A histidine sits among the isoleucine, alanine and methionine side chains of one target helix, offering a ring that can both pack and hydrogen-bond. The target is Sigma-70 region 4 type 2, and its partner is a 72-residue minibinder. All structures and binding effects here are computed, and none has been checked by experiment.

Target sequence: MSGKIDNTEEVMRKLIKEAIKEYDKEQKEEQKKKVLHNTKLLMKNYNSLKLHADKAIYSVNDVEDLQEYDDQDKAYILSIRRSRTRTIIMVAHIEMALEELKNKKVKEGCYEQYKALELYYIDKVSYEEIQEELNCSKNTPSRWINSAIKDLSILLFGVDSIKLEDVG

Starting binder: NLSYEARLVIAVLMYLLRIAKSPNGGTYEEGKKLLDEFEEYVSDPKVKKAHRKAKKTVLKIIKEYEDAHKAQ

Predicted structure:
Amino acid sequence: MSGKIDNTEEVMRKLIKEAIKEYDKEQKEEQKKKVLHNTKLLMKNYNSLKLHADKAIYSVNDVEDLQEYDDQDKAYILSIRRSRTRTIIMVAHIEMALEELKNKKVKEGCYEQYKALELYYIDKVSYEEIQEELNCSKNTPSRWINSAIKDLSILLFGVDSIKLEDVG
Amino acid sequence: NLSYEARLVIAVLMYLLRIAKSPNGGTYEEGKKLLDEFEEYVSDPKVKKAHRKAKKTVLKIIKEYEDAHKAQ
């Protein structure tokens, strides 16, 4: 009986350790996806957030620009817009990160990646028009924007940035 | 030579000042709450101390703008 119990316990310990390691790996992947998703969400809403910060738009019930989002994404943006001061902090943070991204891409010889992000998210230019403006292949705007967004996500939510955990 | 945190502190303070100039600028109470919360996210002790000093000056200016807007 004791030998069977010891063997069974060892098997259960191994299973639990493996499940914990797998959980940790899944949490890291989930966090990376969440950060990238929220970076895109913030950039999709940058013009609206800046307008709210600049013009003191007080209506938190003016959510017509958010009707396309699911409840979680809508709640994330509204948690920022519920006060002008929270919006100002987030806009300042985004603008700092964009300036750092621009400088990084210039130093790397990849300014087009920053410009593609700016055209797409801020100027609301289509991929086709970005392709024409930057004189590149059909798949290049998407690739450049995704690379820039990845770097931007690190600047917005990385270890060296200010943690804005209570924004959501 | 300024760190990322120091540059962000400056950017937030300047943004609040720019907004405070507008007719619908933020209030002293909103600015104080924001800058007090922001202070807790600043990790470098030197930057945190600098933020506290600059906060006092900026909040005084925001109050002056708020009072000026009420007088109109």

Each step is compared with the baseline, the best design so far. Residues named with numbers of 50 or above are the target's, and the others are the binder's.

## Step 1: Gly26

Q: What does G26L do in a binder loop?

A: Computed binding goes up sharply, and this becomes the baseline. The starting binder cannot be placed reliably on the target, whereas this one can. Leu26 only grazes target Arg84, so direct contact explains little; replacing flexible glycine may steady the loop.

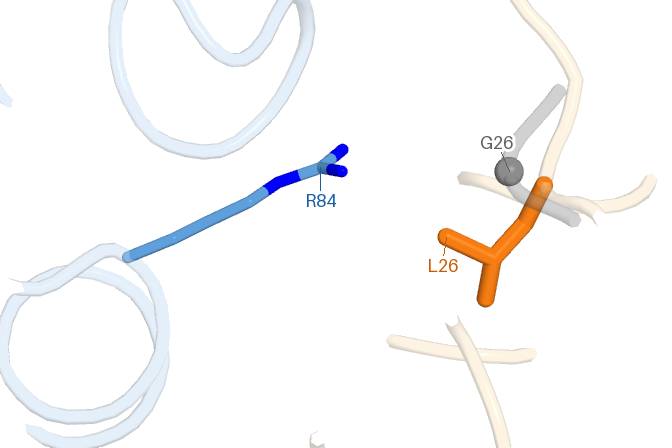
G26L near Arg84, with the old binder laid onto the new pose, the old residue gray, the new one orange and target residues blue. The close-ups each come from a single predicted structure, whose polar contacts are dashed; a bond that most other predictions lack is treated as absent in the text.

## Step 2: Leu26 and Tyr41

Q: How does L26Y/Y41Q, in the loop and helix 2, compare?

A: It comes out far behind in the prediction. Tyr26 rests against target Arg84 and Ile88, but Gln41 gives up tyrosine's hydrogen bond to Arg86 and nearly all its packing with Ile89, Leu164 and Val167. That loss is a plausible cause, though neither substitution is isolated.

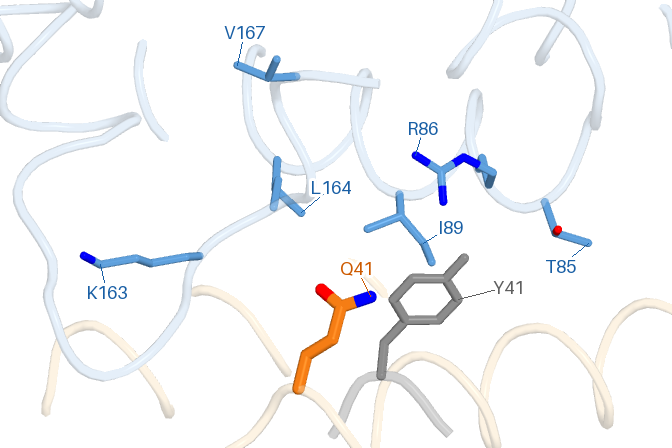
Y41Q beside target Arg86, Ile89, Leu164 and Val167.

## Step 3: Leu34

Q: What follows when L34R adds a charge to helix 2?

A: Computed binding goes down. Arg34 keeps leucine's packing against Arg84, Thr85 and Ile88 and adds a hydrogen bond to Thr85, while binder Glu30 gains a salt bridge to Arg84. These contacts do not explain the decline.

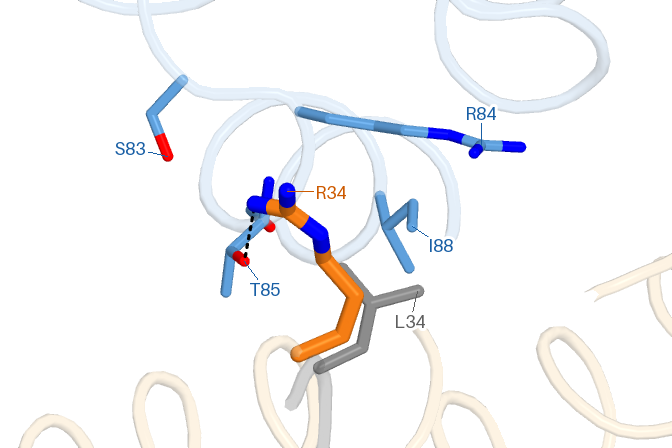
L34R with target Arg84, Thr85 and Ile88.

## Step 4: Tyr4

Q: Does Y4T, removing a ring from helix 1, matter?

A: The prediction stays about level. Tyr4 hydrogen-bonds to His93 and the Leu155 backbone and lies against Met96. Thr4 instead bonds to the Asp160 backbone and retains contact with Ser161, perhaps an even trade. The baseline keeps tyrosine.

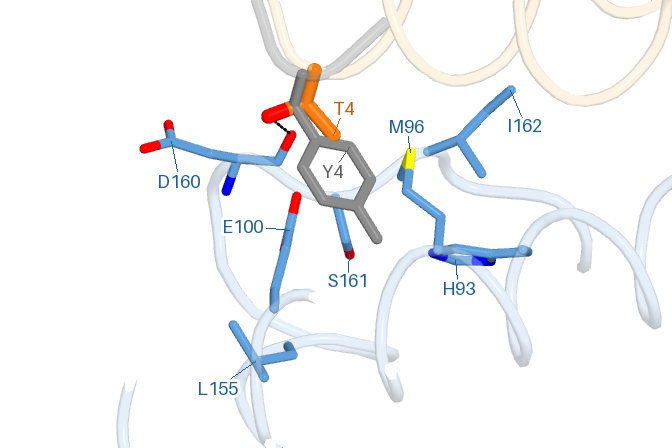
Y4T among target His93, Met96, Leu155 and Asp160.

## Step 5: Glu37

Q: What happens when E37D shortens an acid on helix 2?

A: The variant falls behind in the prediction. Both acids touch Thr85 and hydrogen-bond to it, so the contacts give no explanation. Glutamate's extra carbon may allow better geometry.

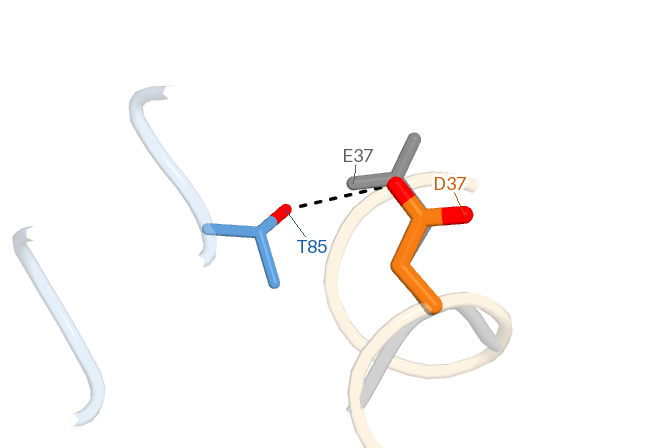
E37D next to target Thr85.

## Step 6: Leu8

Q: How does L8A, on helix 1, fare?

A: Computed binding drops steeply. Leu8 nestles against His93, Met96 and Ile162, and with alanine the binder has no reliable placement. A methyl group is probably too small to fill that space.

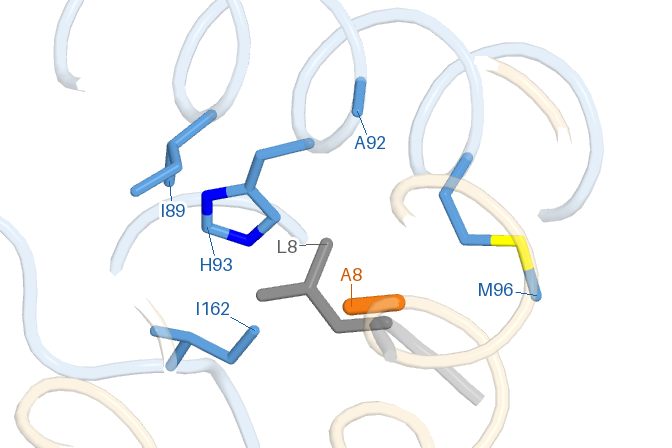
L8A with target His93, Met96 and Ile162.

## Step 7: Leu16 and Lys32

Q: What comes of L16I/K32E, on helices 1 and 2?

A: The pair comes out ahead in the prediction, and both join the baseline. Ile16 touches Ile88 less than leucine does, position 32 has no lasting target contact either way, and binder Val12 gains packing against Ile89. The helices may settle differently, but neither substitution can be credited alone.

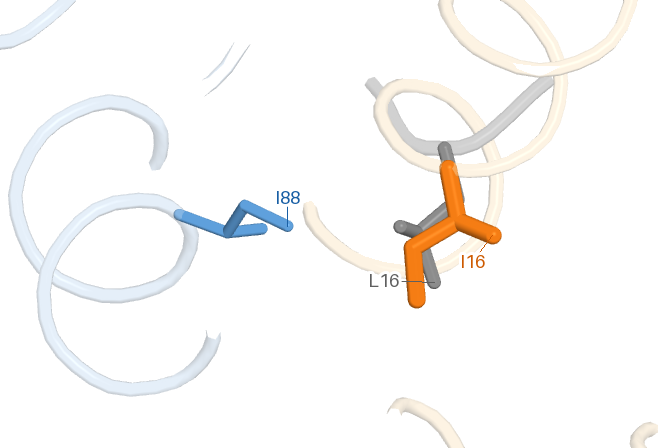
L16I near target Ile88.

## Step 8: Tyr4

Q: What does the aliphatic substitution Y4L do?

A: Computed binding is essentially unchanged, and tyrosine stays. Leu4 leans on Asp160 in place of His93, Met96 and Ser161, suggesting again that tyrosine's contacts are replaceable.

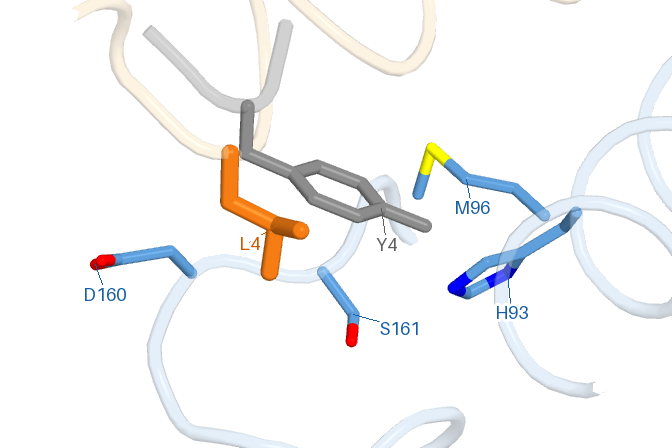
Y4L beside target His93, Met96 and Asp160.

## Step 9: Glu37

Q: How does the nonpolar substitution E37L compare?

A: It lands far behind in the prediction. Leucine still touches Thr85 but cannot hydrogen-bond to it, which may leave the threonine without a polar partner.

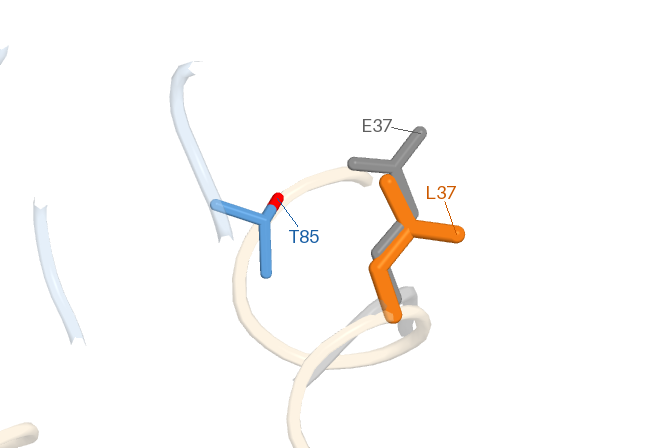
E37L against target Thr85.

## Step 10: Asn24 and Tyr41

Q: What results when N24D/Y41E adds acids to the loop and helix 2?

A: Computed binding goes down. Asp24 turns a glancing contact with Lys55 into a salt bridge, but Glu41 keeps only Ile89, losing Thr85 and Leu164. The lost ring may outweigh the new charge pair.

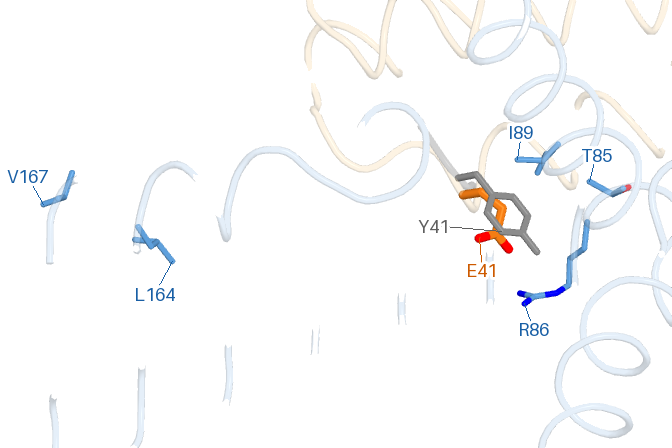
Y41E with target Thr85, Ile89 and Leu164.

## Step 11: Glu37

Q: What does the charge reversal E37R do?

A: It comes out behind in the prediction. Arg37 reaches Thr85 without making glutamate's hydrogen bond, consistent with a preference for a well-placed acceptor here.

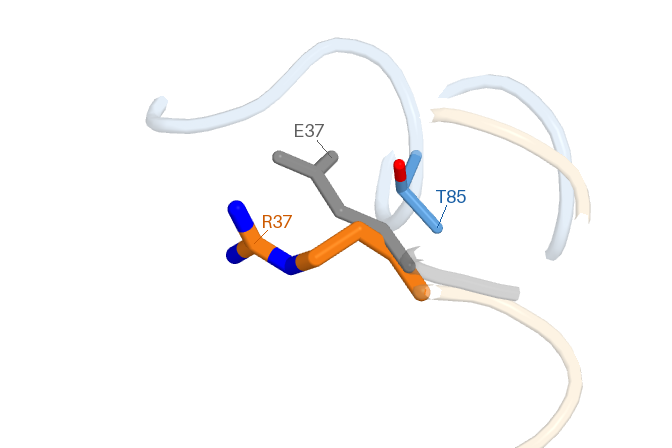
E37R beside target Thr85.

## Step 12: Tyr4

Q: How does Y4R, a positive charge early in helix 1, fare?

A: Computed binding goes up, and Arg4 enters the baseline. It gives up His93, keeps Met96, and gains a salt bridge to Glu100 and a hydrogen bond to the Leu155 backbone. Its long stem and charged tip seem to suit a nonpolar patch bordered by an acid.

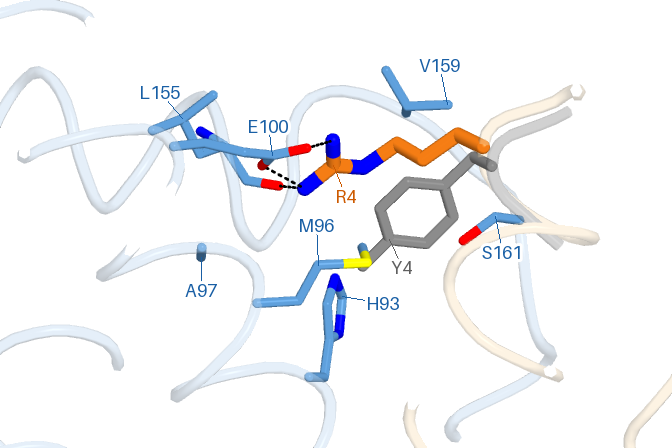
Y4R among target His93, Met96, Glu100 and Leu155.

## Step 13: Arg4 and Tyr41

Q: What is the effect of the ring side chains in R4H/Y41W?

A: The prediction hardly moves, so the baseline stands. His4 exchanges arginine's contacts for packing and a hydrogen bond with His93. Trp41 keeps Ile89 but loses Arg86 and Leu164. Each substitution may be tolerated, or their effects may cancel.

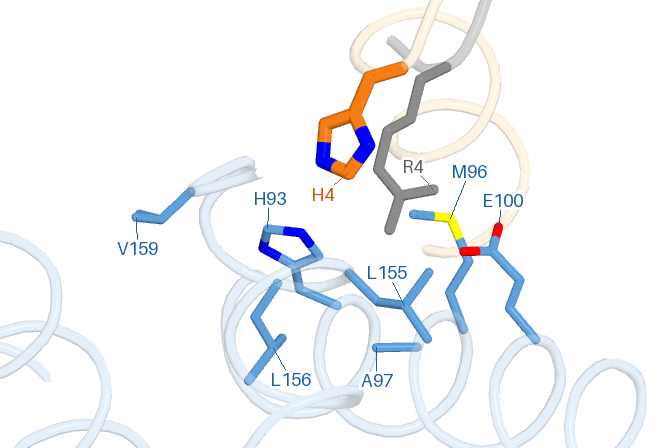
R4H with target His93, Met96 and Glu100.

## Step 14: Glu5 and Tyr41

Q: How does E5L/Y41D, spanning helices 1 and 2, compare?

A: Computed binding declines. Leu5 loses glutamate's contact with Ser161 and Ile162, while Asp41 forms a salt bridge to Arg86 but leaves Ile89 and Leu164. Either loss of packing could be responsible.

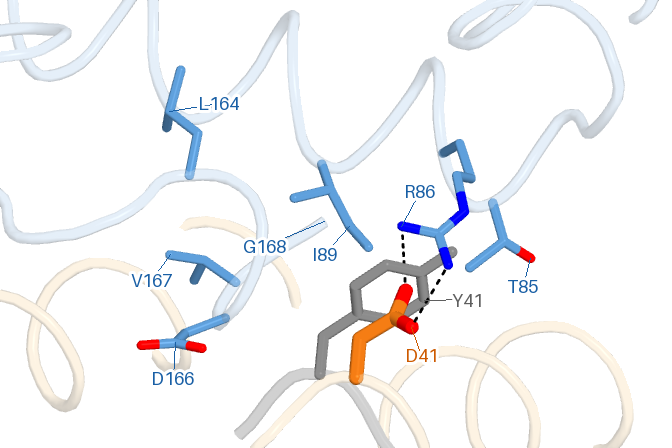
Y41D near target Arg86, Ile89 and Leu164.

## Step 15: Arg4 and Glu37

Q: What follows when R4S/E37I makes both positions neutral?

A: The pair comes out far behind in the prediction. Ser4 loses the Glu100 salt bridge and only brushes Met96 and Asp160. Ile37 touches Thr85 without a hydrogen bond, echoing E37L, though both substitutions may contribute.

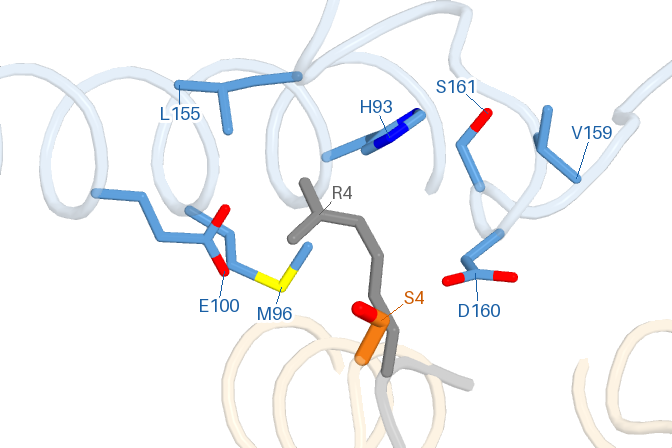
R4S with target Met96, Glu100 and Asp160.

## Step 16: Tyr15

Q: What does Y15R do on helix 1?

A: Computed binding goes down sharply. Tyr15 covers Ala53, Ile88, Val91 and Ala92 and hydrogen-bonds to Asp54. Arg15 makes salt bridges to Asp54 and Glu95 but loses the alanines. Charge pairing apparently cannot replace a flat ring on this nonpolar surface.

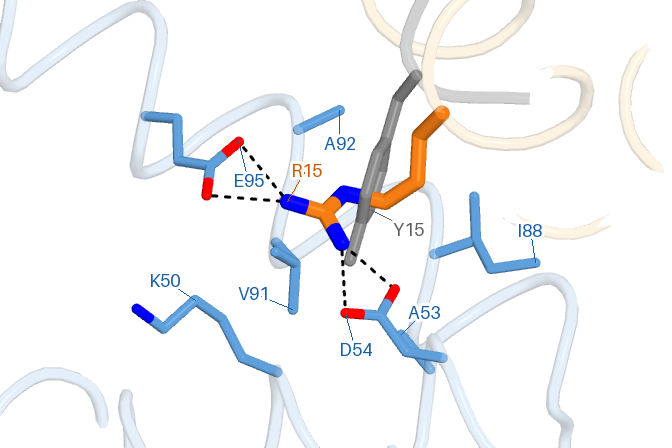
Y15R among target Ala53, Asp54, Ile88, Val91, Ala92 and Glu95.

## Step 17: Val12

Q: How does V12L, enlarging a helix 1 side chain, fare?

A: It falls far behind in the prediction. Val12 meets Ile89, while Leu12 also reaches Ile88 and Ala92. Added contact does not explain a loss, but the extra bulk may crowd the interface.

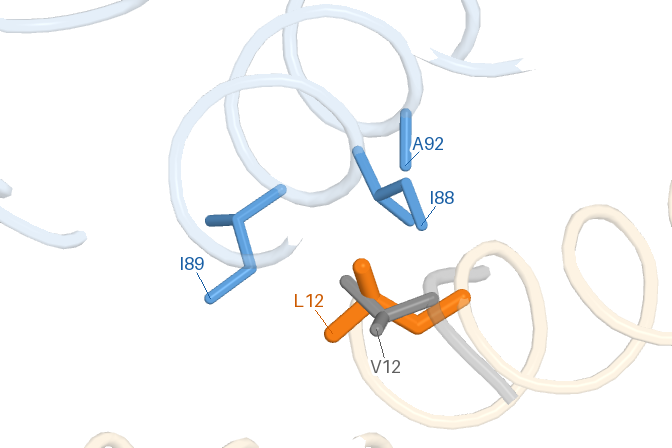
V12L against target Ile88, Ile89 and Ala92.

## Step 18: Leu8

Q: What happens with L8N, similar in size but polar?

A: Computed binding goes far down. Asn8 hydrogen-bonds to His93 but loses leucine's packing against His93, Met96 and Ile162. Together with L8A, this suggests a need for nonpolar bulk.

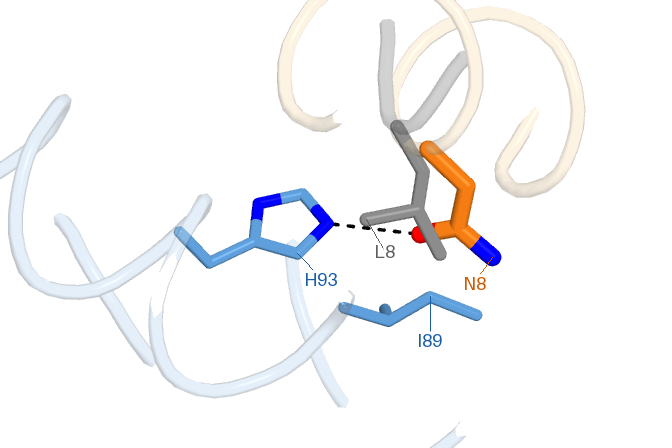
L8N near target Ile89 and His93, with the old binder laid onto the new pose.

## Step 19: Arg4 and Arg18

Q: How does R4K/R18P, both on helix 1, compare?

A: The prediction puts it far behind. Lys4 touches Ile162 instead of arginine's partners. Pro18 escapes the like charge of Lys50 but loses the salt bridge to Glu95, and proline may also distort the helix. The effects cannot be separated.

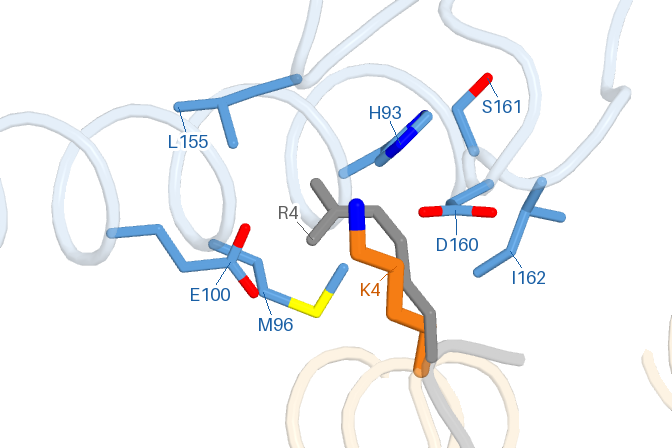
R4K with target Met96, Glu100, Leu155 and Ile162.

## What the target wants

The best design is that of step 12, Y4R/L16I/G26L/K32E, far ahead of the start in the prediction.

Final binder: NLSREARLVIAVLMYILRIAKSPNGLTYEEGEKLLDEFEEYVSDPKVKKAHRKAKKTVLKIIKEYEDAHKAQ

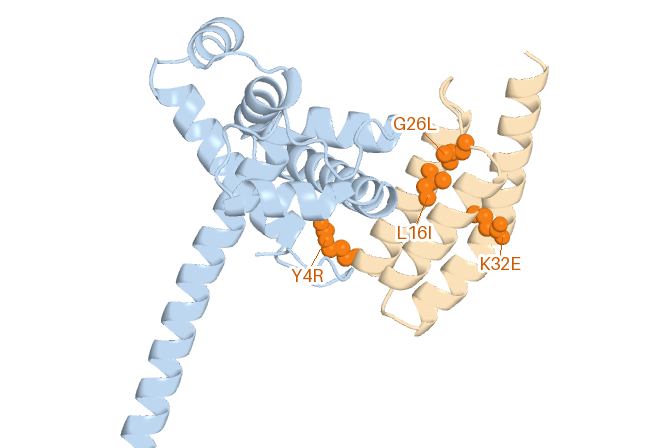
The final complex, with the target pale blue, the binder pale orange and the side chains of Y4R/L16I/G26L/K32E as orange spheres.

The predictions favor a closely fitted nonpolar core on binder helix 1: leucine at 8 against target His93, Met96 and Ile162, compact valine at 12 against Ile89, and tyrosine at 15 across Ala53, Ile88, Val91 and Ala92. At the edge, position 4 is more tolerant, with arginine preferred to tyrosine. Arg4 and Arg7 pair with target Glu100, and Arg18 with Glu95.

On helix 2, they favor leucine at 34, glutamate at 37 bonded to Thr85, and probably an aromatic ring at 41 over Ile89, although that position is never changed alone. Leu26 and the Ile16/Glu32 pair are also favored, despite little direct contact.

The predictions argue against a small or polar residue at 8, extra bulk at 12, arginine at 15 or 34, and shortening or removing the acid at 37. On this surface, a new salt bridge or hydrogen bond seldom appears to repay the loss of well-fitted core packing.